The target is sarcosine oxidase subunit gamma from Sphingomonadaceae.

Target sequence: MVEIAEIAVSAAELKLGTEPVQGAGVRLSHAGPRSRYSLRARDAKVLAEVVGRTLPGKIGDQAEGVICLGPDEWYAILAEDTVLPRGEGLPVSVTDVSSRALGLVLEGPAALAVLSSGCPLDLANMGVGRATRTVFETVEIVVWREAEDRWHVEVWRSFATWLWNAFLAAMPGAHG

Starting binder sequence: GEEEQREVIEEIRKIAKRLGLSERELQLAIAAAKYYAEYGLEVKPKQVEAFVRFVLGSPDVREMISRILDALQ

In silico complex, binder last:
């Protein structure tokens, strides 16, 4: 079976999505390597104890790389090579998804316009520091507004090349 | 606002009828629109069908909204 990492290397060899691209008022880049975890539990306190971290309690909140996506679901974007305990035997799910996802960054005063061109939600009102599951056209993403003009977008690797090219197509002045 | 939200919900109902959505699917889409609106993420009026298809085509979103609905009971 072809590993997801091998697919990402193949995209780099095609020289698509490997270097930052500067458009008019917006820059597209890769977020860089991260450890990523899908976390689920009906009891957040048990999960927090297992992973040794405080989990945000409010949907849409982010703290120290952990995003609350639902009443019993979190998504963690952590420093490269972070290994979380699995909590075997406990009613929690700690799944390493690092090889299945990557992050893209849209940065600059036109970043909102690029992201909004494919998102059915009015992202202008999304507070800084907030994060949500949504879609860009037909591809599901998690979008995290890290700063006023900096948007971190998580996507499954199998869709990453498509999403990169979709962002490029939406960026003003990127293809001249 | 409340008037734009009402218009979005009415459009969801029209889409549900046109697409033959079940009553449960309709309620999931409405609940999703309300959930996002509570956090300042209103559905864009011209993109309501895209929103409905996103919600109903995403197992993770359906599960999140279902859990929120269950908590309101």
């Amino acid at each position: 079976m072809v590993e997801i990492a091998e697919i990402a290397v193949s995209a780099a060899e095609l020289k698509l999505g490997t270097e930052p691209v500067q458009g008019a008022g917006v820059r597209l880049s890769h977020a860089g390597p991260r450890s990523r975890y899908s976390l689920r539990a009906r009891d957040a306190k048990v999960l927090a104890e297992v992973v040794g971290r405080t989990l945000p309690g409010k949907i849409g909140d982010q703290a120290e790389g952990v995003i609350c996506l639902g009443p019993d679901e979190w998504y963690a974007i952590l420093a490269e090579d972070t290994v979380l305990p699995r909590g075997e035997g406990l009613p929690v799910s700690v799944t390493d998804v690092s090889s299945r996802a990557l992050g893209l960054v849209l940065e600059g005063p036109a970043a909102l316009a690029v992201l909004s061109s494919g998102c059915p939600l009015d992202l202008a009102n999304m507070g800084v520091g907030r994060a949500t599951r949504t879609v860009f056209e037909t591809v599901e993403i998690v979008v995290w507004r890290e700063a006023e003009d900096r948007w971190h977008v998580e996507v499954w690797r199998s869709f990453a090349t498509w999403l990169w090219n979709a962002f490029l197509a939406a960026m003003p002045g990127a293809h001249g | 606002g409340e008037e734009e939200q009402r218009e979005v919900i009415e459009e969801i109902r029209k889409i549900a009828k046109r697409l033959g959505l079940s009553e449960r699917e309709l309620q999931l889409a409405i609940a999703a629109a309300k959930y996002y609106a509570e956090y300042g993420l209103e559905v864009k009026p011209k993109q309501v069908e895209a929103f409905v298809r996103f919600v109903l085509g995403s197992p993770d979103v359906r599960e999140m909204i279902s859990r929120i609905l269950d908590a309101l009971q």

All structures and changes in binding described here came from computational prediction, not from measurement.

## Position 51

Changing the binder's phenylalanine 51 to valine made the modelled interface deteriorate sharply. From helix 3, the ring had rested against the target's Pro120 and Leu121, whereas valine reached only Pro120. The binder's Asp60 also lost its salt bridge to the target's Arg133. The short side chain probably left this hydrophobic patch underfilled.

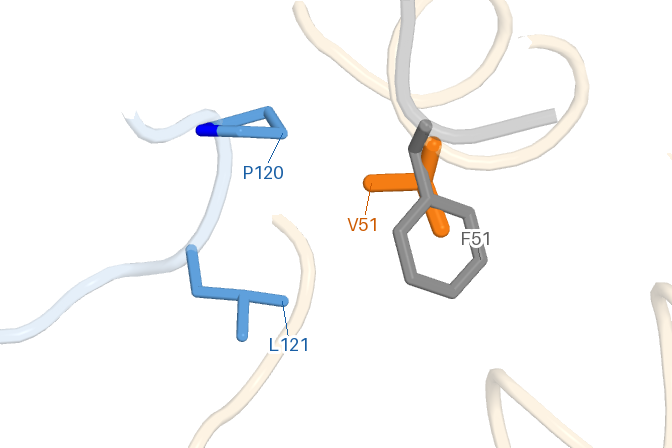
Phenylalanine 51 to valine beside Pro120 and Leu121, with the old side chain in gray, the new one in orange and target residues in blue. Throughout, dashed lines are the polar contacts of just the one model drawn; the text follows the consensus of the predictions, so the two can differ.

## Position 39

With tyrosine 39 changed to lysine, the modelled interface held steady. The helix 2 tyrosine had leaned on the target's Lys58, while the lysine lay near the like-charged target residue Arg130. Any cost may have been offset by a new contact between the binder's Met64 and the target's Ile59.

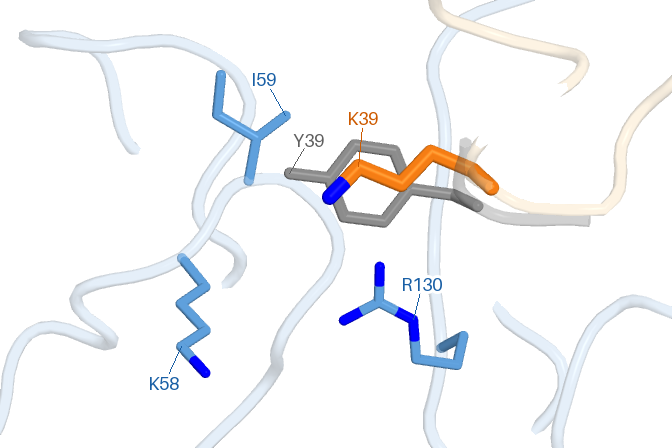
Tyrosine 39 to lysine, with the target's Lys58, Ile59 and Arg130.

## Position 15

Isoleucine 15 to valine left the modelled interface essentially unchanged. Neither side chain made lasting contact with the target from this site in helix 1, which probably explains why removing a methyl group was tolerated.

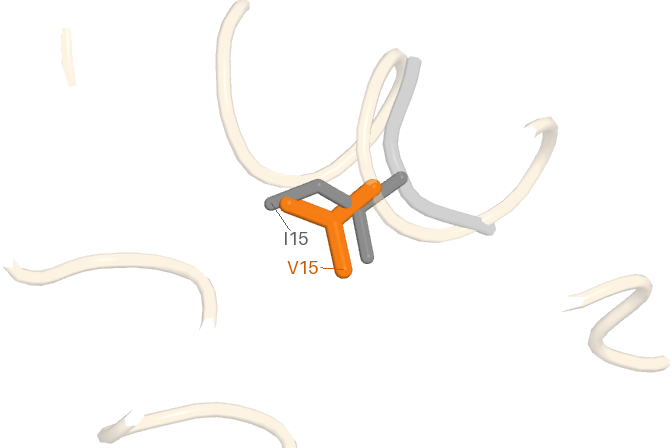
Isoleucine 15 to valine, with no target residue near enough to show.

## Position 36

The modelled interface deteriorated greatly when tyrosine 36 was changed to isoleucine. This helix 2 tyrosine had touched the target's Leu121 and hydrogen-bonded to the backbone of its Arg133. Isoleucine kept only the Leu121 contact, and the binder's Leu41 lost touch with the target's Thr132. The substitution removed both a hydroxyl and a flat ring, so either could have mattered.

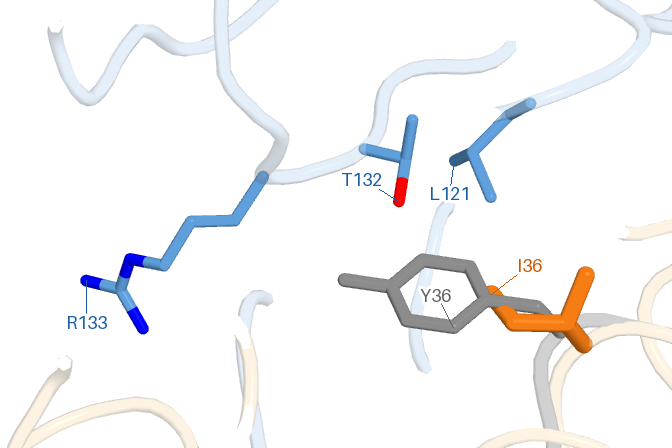
Tyrosine 36 to isoleucine, with the target's Leu121, Thr132 and Arg133.

## Position 47

Glutamine 47 to arginine made little difference to the modelled interface. The loop residue stayed against the target's Pro120 and added a hydrogen bond to the backbone of its Ser117. Such a bond may barely repay the cost of ordering a long side chain and displacing water.

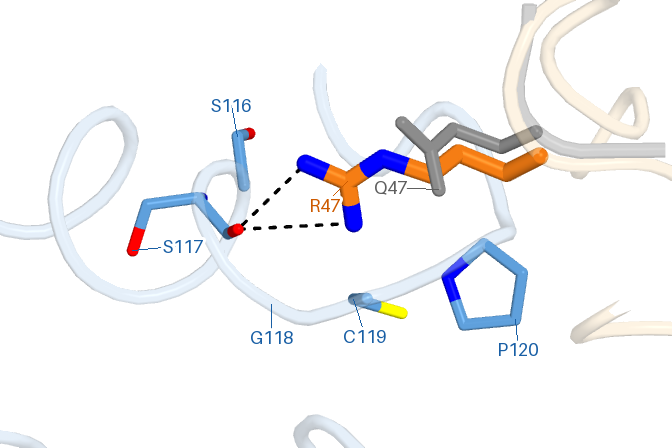
Glutamine 47 to arginine, beside the target's Ser116 through Pro120.

## Positions 54, 60 and 64

This mutant combined phenylalanine 54 to methionine, aspartate 60 to proline and methionine 64 to leucine, and its modelled interface deteriorated. Met54 kept contact with the target's Thr134 and Val135 but not Arg133. In helix 4, Pro60 gave up salt bridges to the target's Arg40 and Arg133, although it also escaped the like-charged Glu73 and Glu140. Leu64 still met the target's Gly70 and Pro71. The missing ring and salt bridges were both plausible causes.

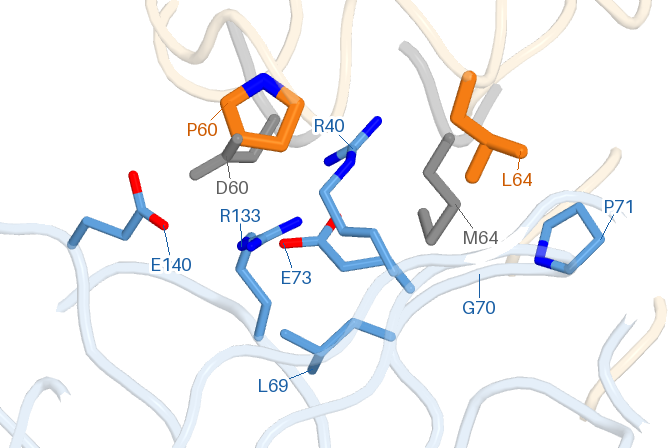
Aspartate 60 to proline and methionine 64 to leucine, with target residues including Arg40, Pro71 and Arg133.

## Positions 39, 42 and 51

Tyrosine 39 to methionine, glutamate 42 to tyrosine and phenylalanine 51 to leucine together caused the modelled interface to deteriorate. Met39 only grazed the target, and Tyr42 preserved a backbone hydrogen bond with the target's Asp122. Like valine before it, Leu51 reached the target's Pro120 but not Leu121, and the binder's Asp60 again lost its bridge to Arg133. That repetition pointed to position 51 without isolating it.

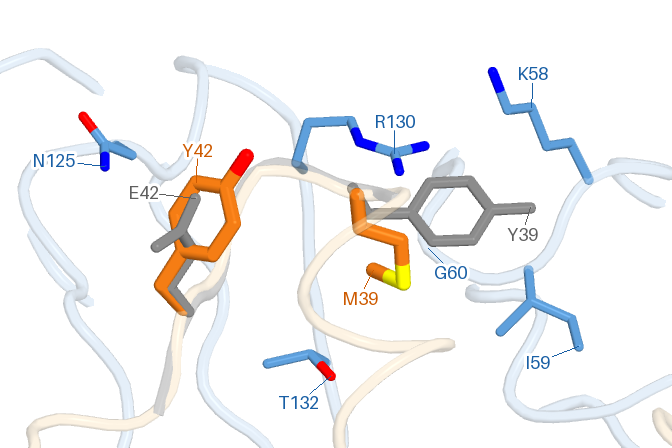
Tyrosine 39 to methionine and glutamate 42 to tyrosine, with target residues including Lys58, Asn125 and Arg130.

## Position 42

The modelled interface was about the same after glutamate 42 was changed to lysine. This loop residue bonded to the target's Asp122 backbone to backbone, which likely explains why even a charge reversal had so little effect.

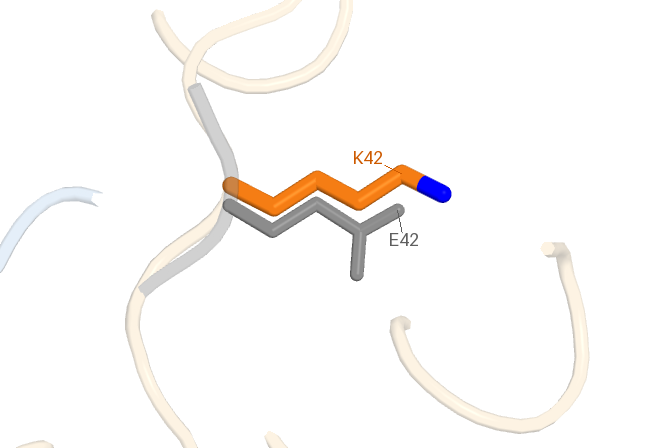
Glutamate 42 to lysine, with no target residue close enough to be drawn.

## Positions 36, 42 and 63

A mutant carrying tyrosine 36 to phenylalanine, glutamate 42 to phenylalanine and glutamate 63 to serine showed no real change in the modelled interface. Position 42 kept its backbone bond, and position 63 had no steady target contact before or after. Phe36 still touched the target's Leu121 but lost the hydrogen bond to Arg133. Isoleucine had lost the same bond and fared far worse, so the ring seemed more important than the hydroxyl, unless the other substitutions compensated.

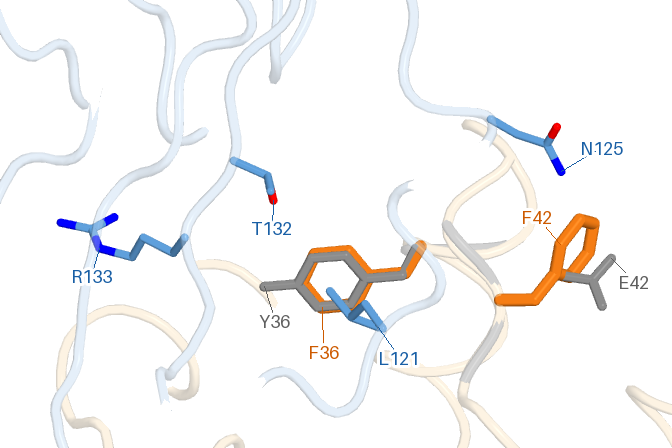
Tyrosine 36 to phenylalanine and glutamate 42 to phenylalanine, with the target's Leu121, Asn125, Thr132 and Arg133.

## Position 41

Leucine 41 to phenylalanine improved the modelled interface. From the loop after helix 2, leucine had touched the target's Met126 and Thr132. The ring kept those partners and extended to Gly60, Leu121 and Arg130, apparently filling space that leucine had left open. This mutant became the baseline.

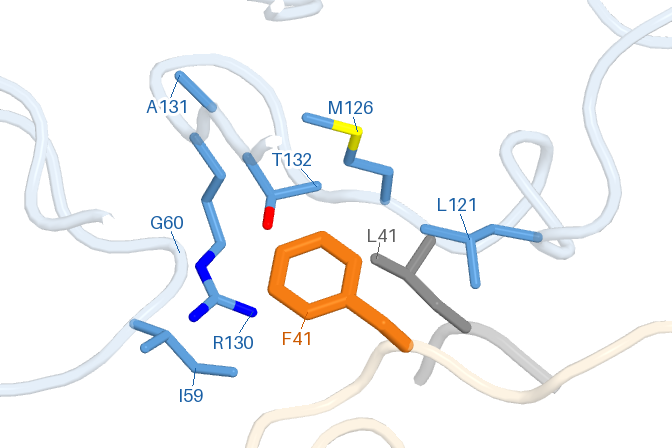
Leucine 41 to phenylalanine, among target residues including Gly60, Leu121, Met126, Arg130 and Thr132.

## Positions 36, 40 and 41

Combining tyrosine 36 to arginine, glycine 40 to arginine and phenylalanine 41 to methionine made the modelled interface deteriorate severely. The mutant could not be placed reliably on the target, so its contacts were unknown. It had lost the rings that met the target's Leu121 and gained positive charge at sites previously near its Arg130 and Arg133. Either change could have contributed.

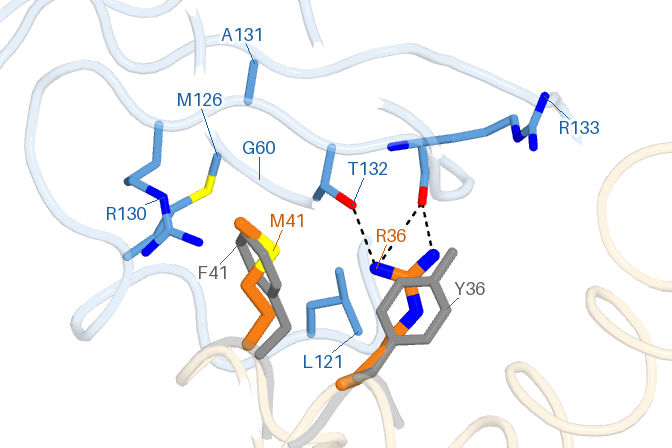
Phenylalanine 41 to methionine and tyrosine 36 to arginine, with target residues including Leu121, Met126, Arg130 and Arg133.

## Positions 44, 47 and 50

The modelled interface improved with lysine 44 to arginine, glutamine 47 to leucine and alanine 50 to isoleucine. Arg44 retained the lysine's hydrogen bonds to the target backbone at Ser116, Cys119 and Pro120, and now also nestled against Ser116. Leu47 offered the target's Pro120 a nonpolar neighbor, while Ile50, in helix 3, touched Pro120 and newly reached Glu137. Fuller burial around the proline was a plausible explanation, though no substitution could be credited alone. All three were carried into the new baseline.

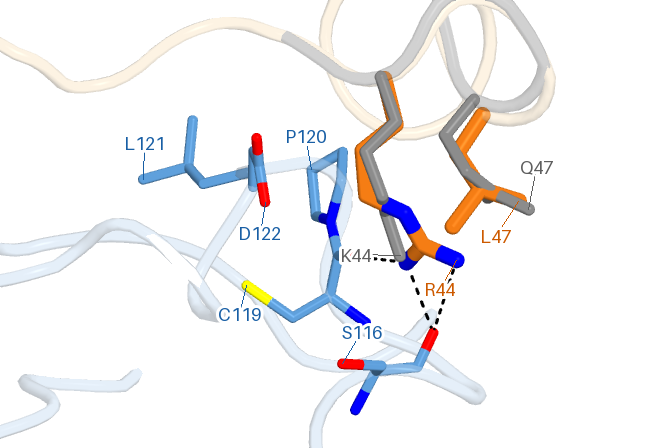
Lysine 44 to arginine and glutamine 47 to leucine, with the target's Ser116 and Cys119 through Asp122.

## Positions 39, 41 and 44

When tyrosine 39 to asparagine was paired with phenylalanine 41 to leucine and arginine 44 to lysine, the modelled interface deteriorated. Asn39 no longer touched the target's Lys58, Leu41 fell short of its Gly60, Leu121 and Arg130, and Lys44 lost the snug fit against Ser116. The binder's Tyr36 also lost its hydrogen bond. Undoing the favorable ring at position 41 probably accounted for some of the decline.

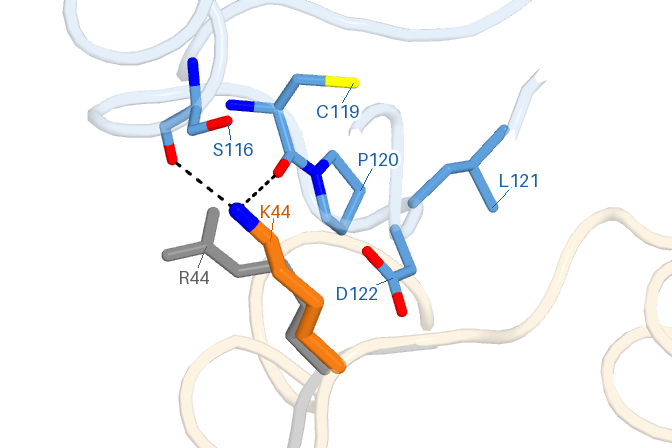
Arginine 44 to lysine, with the target's Ser116, Cys119, Pro120, Leu121 and Asp122.

## Positions 36, 51 and 54

Tyrosine 36 to valine, phenylalanine 51 to valine and phenylalanine 54 to tyrosine brought a steep deterioration of the modelled interface. No trustworthy binding arrangement emerged. Both valines replaced rings that had met the target's Leu121, at positions where small branched side chains had already fared badly. The effect of Tyr54 could not be separated from theirs.

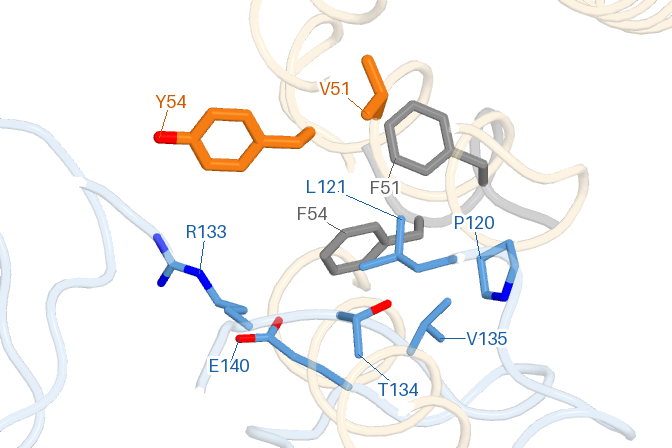
Phenylalanine 54 to tyrosine and phenylalanine 51 to valine, overlaid on the baseline's pose, with target residues including Pro120, Leu121, Arg133 and Val135.

## Position 50

Isoleucine 50 to phenylalanine neither improved nor weakened the modelled interface appreciably. The ring kept the target's Pro120 and Glu137 as partners and added Thr138, while the binder's Ile68 lost contact with the target's Pro71. Isoleucine apparently already supplied the useful bulk, and it stayed in the baseline.

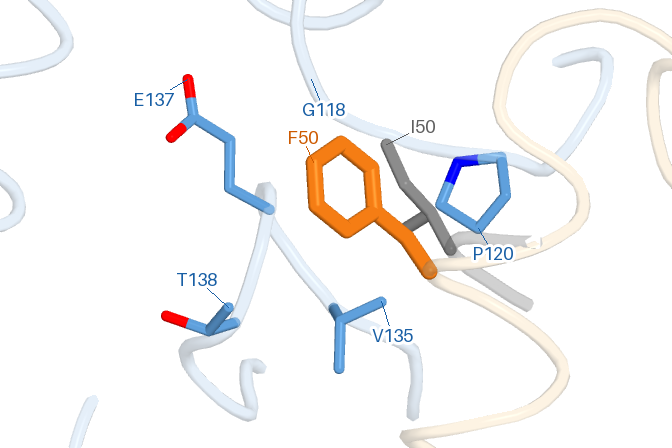
Isoleucine 50 to phenylalanine, with target residues including Pro120, Glu137 and Thr138.

## Positions 41, 44 and 50

Reverting phenylalanine 41 to leucine, arginine 44 to lysine and isoleucine 50 to alanine made the modelled interface deteriorate dramatically. Leu41 lost the target's Gly60 and Arg130, Lys44 fitted less closely against Ser116, and Ala50 merely brushed Pro120. The earlier mutant with Leu41 and Lys44 had kept Ile50 and suffered less. That suggested bulk at position 50 mattered, although the two also differed at position 39.

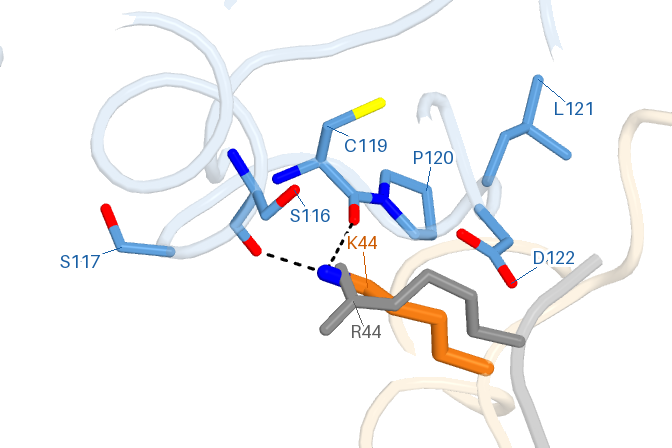
Arginine 44 to lysine, with target residues including Ser116, Ser117, Pro120 and Asp122.

## The resulting design

The best design carried leucine 41 to phenylalanine, lysine 44 to arginine, glutamine 47 to leucine and alanine 50 to isoleucine. Its modelled interface was confidently predicted and greatly improved over the start.

Final binder sequence: GEEEQREVIEEIRKIAKRLGLSERELQLAIAAAKYYAEYGFEVRPKLVEIFVRFVLGSPDVREMISRILDALQ

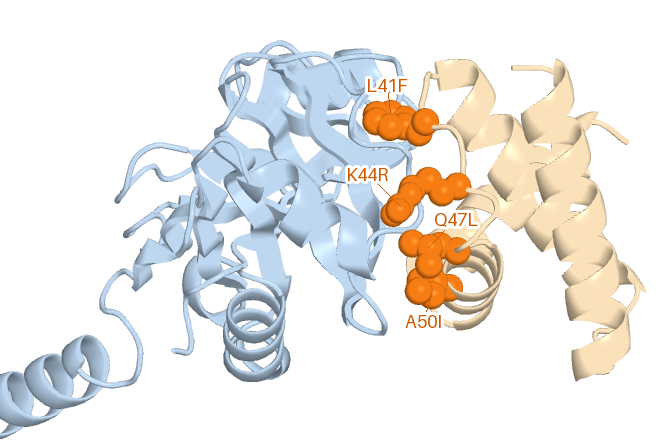
The final complex, with the target in pale blue, the binder in pale orange and side chains that differ from the start as orange spheres.

## What this target wants

The predictions favored close hydrophobic packing around the target's Pro120 and Leu121. This called for aromatic rings at binder positions 36, 41 and 51, with the hydroxyl at 36 apparently optional. They also favored Arg44, Leu47 and Ile50 as a group, combining hydrogen bonds to the target backbone with nonpolar cover for Pro120. Phenylalanine served about as well at position 50.

The binder's Phe54, against the target strand from Arg133 to Val135, and its Asp60, paired with the target's Arg40, seemed worth keeping, though neither was changed alone. Binder positions 15, 39 and 42 each tolerated a substitution without gain. The changes the predictions most clearly warned against were smaller aliphatic side chains in place of the rings that met the target's Leu121.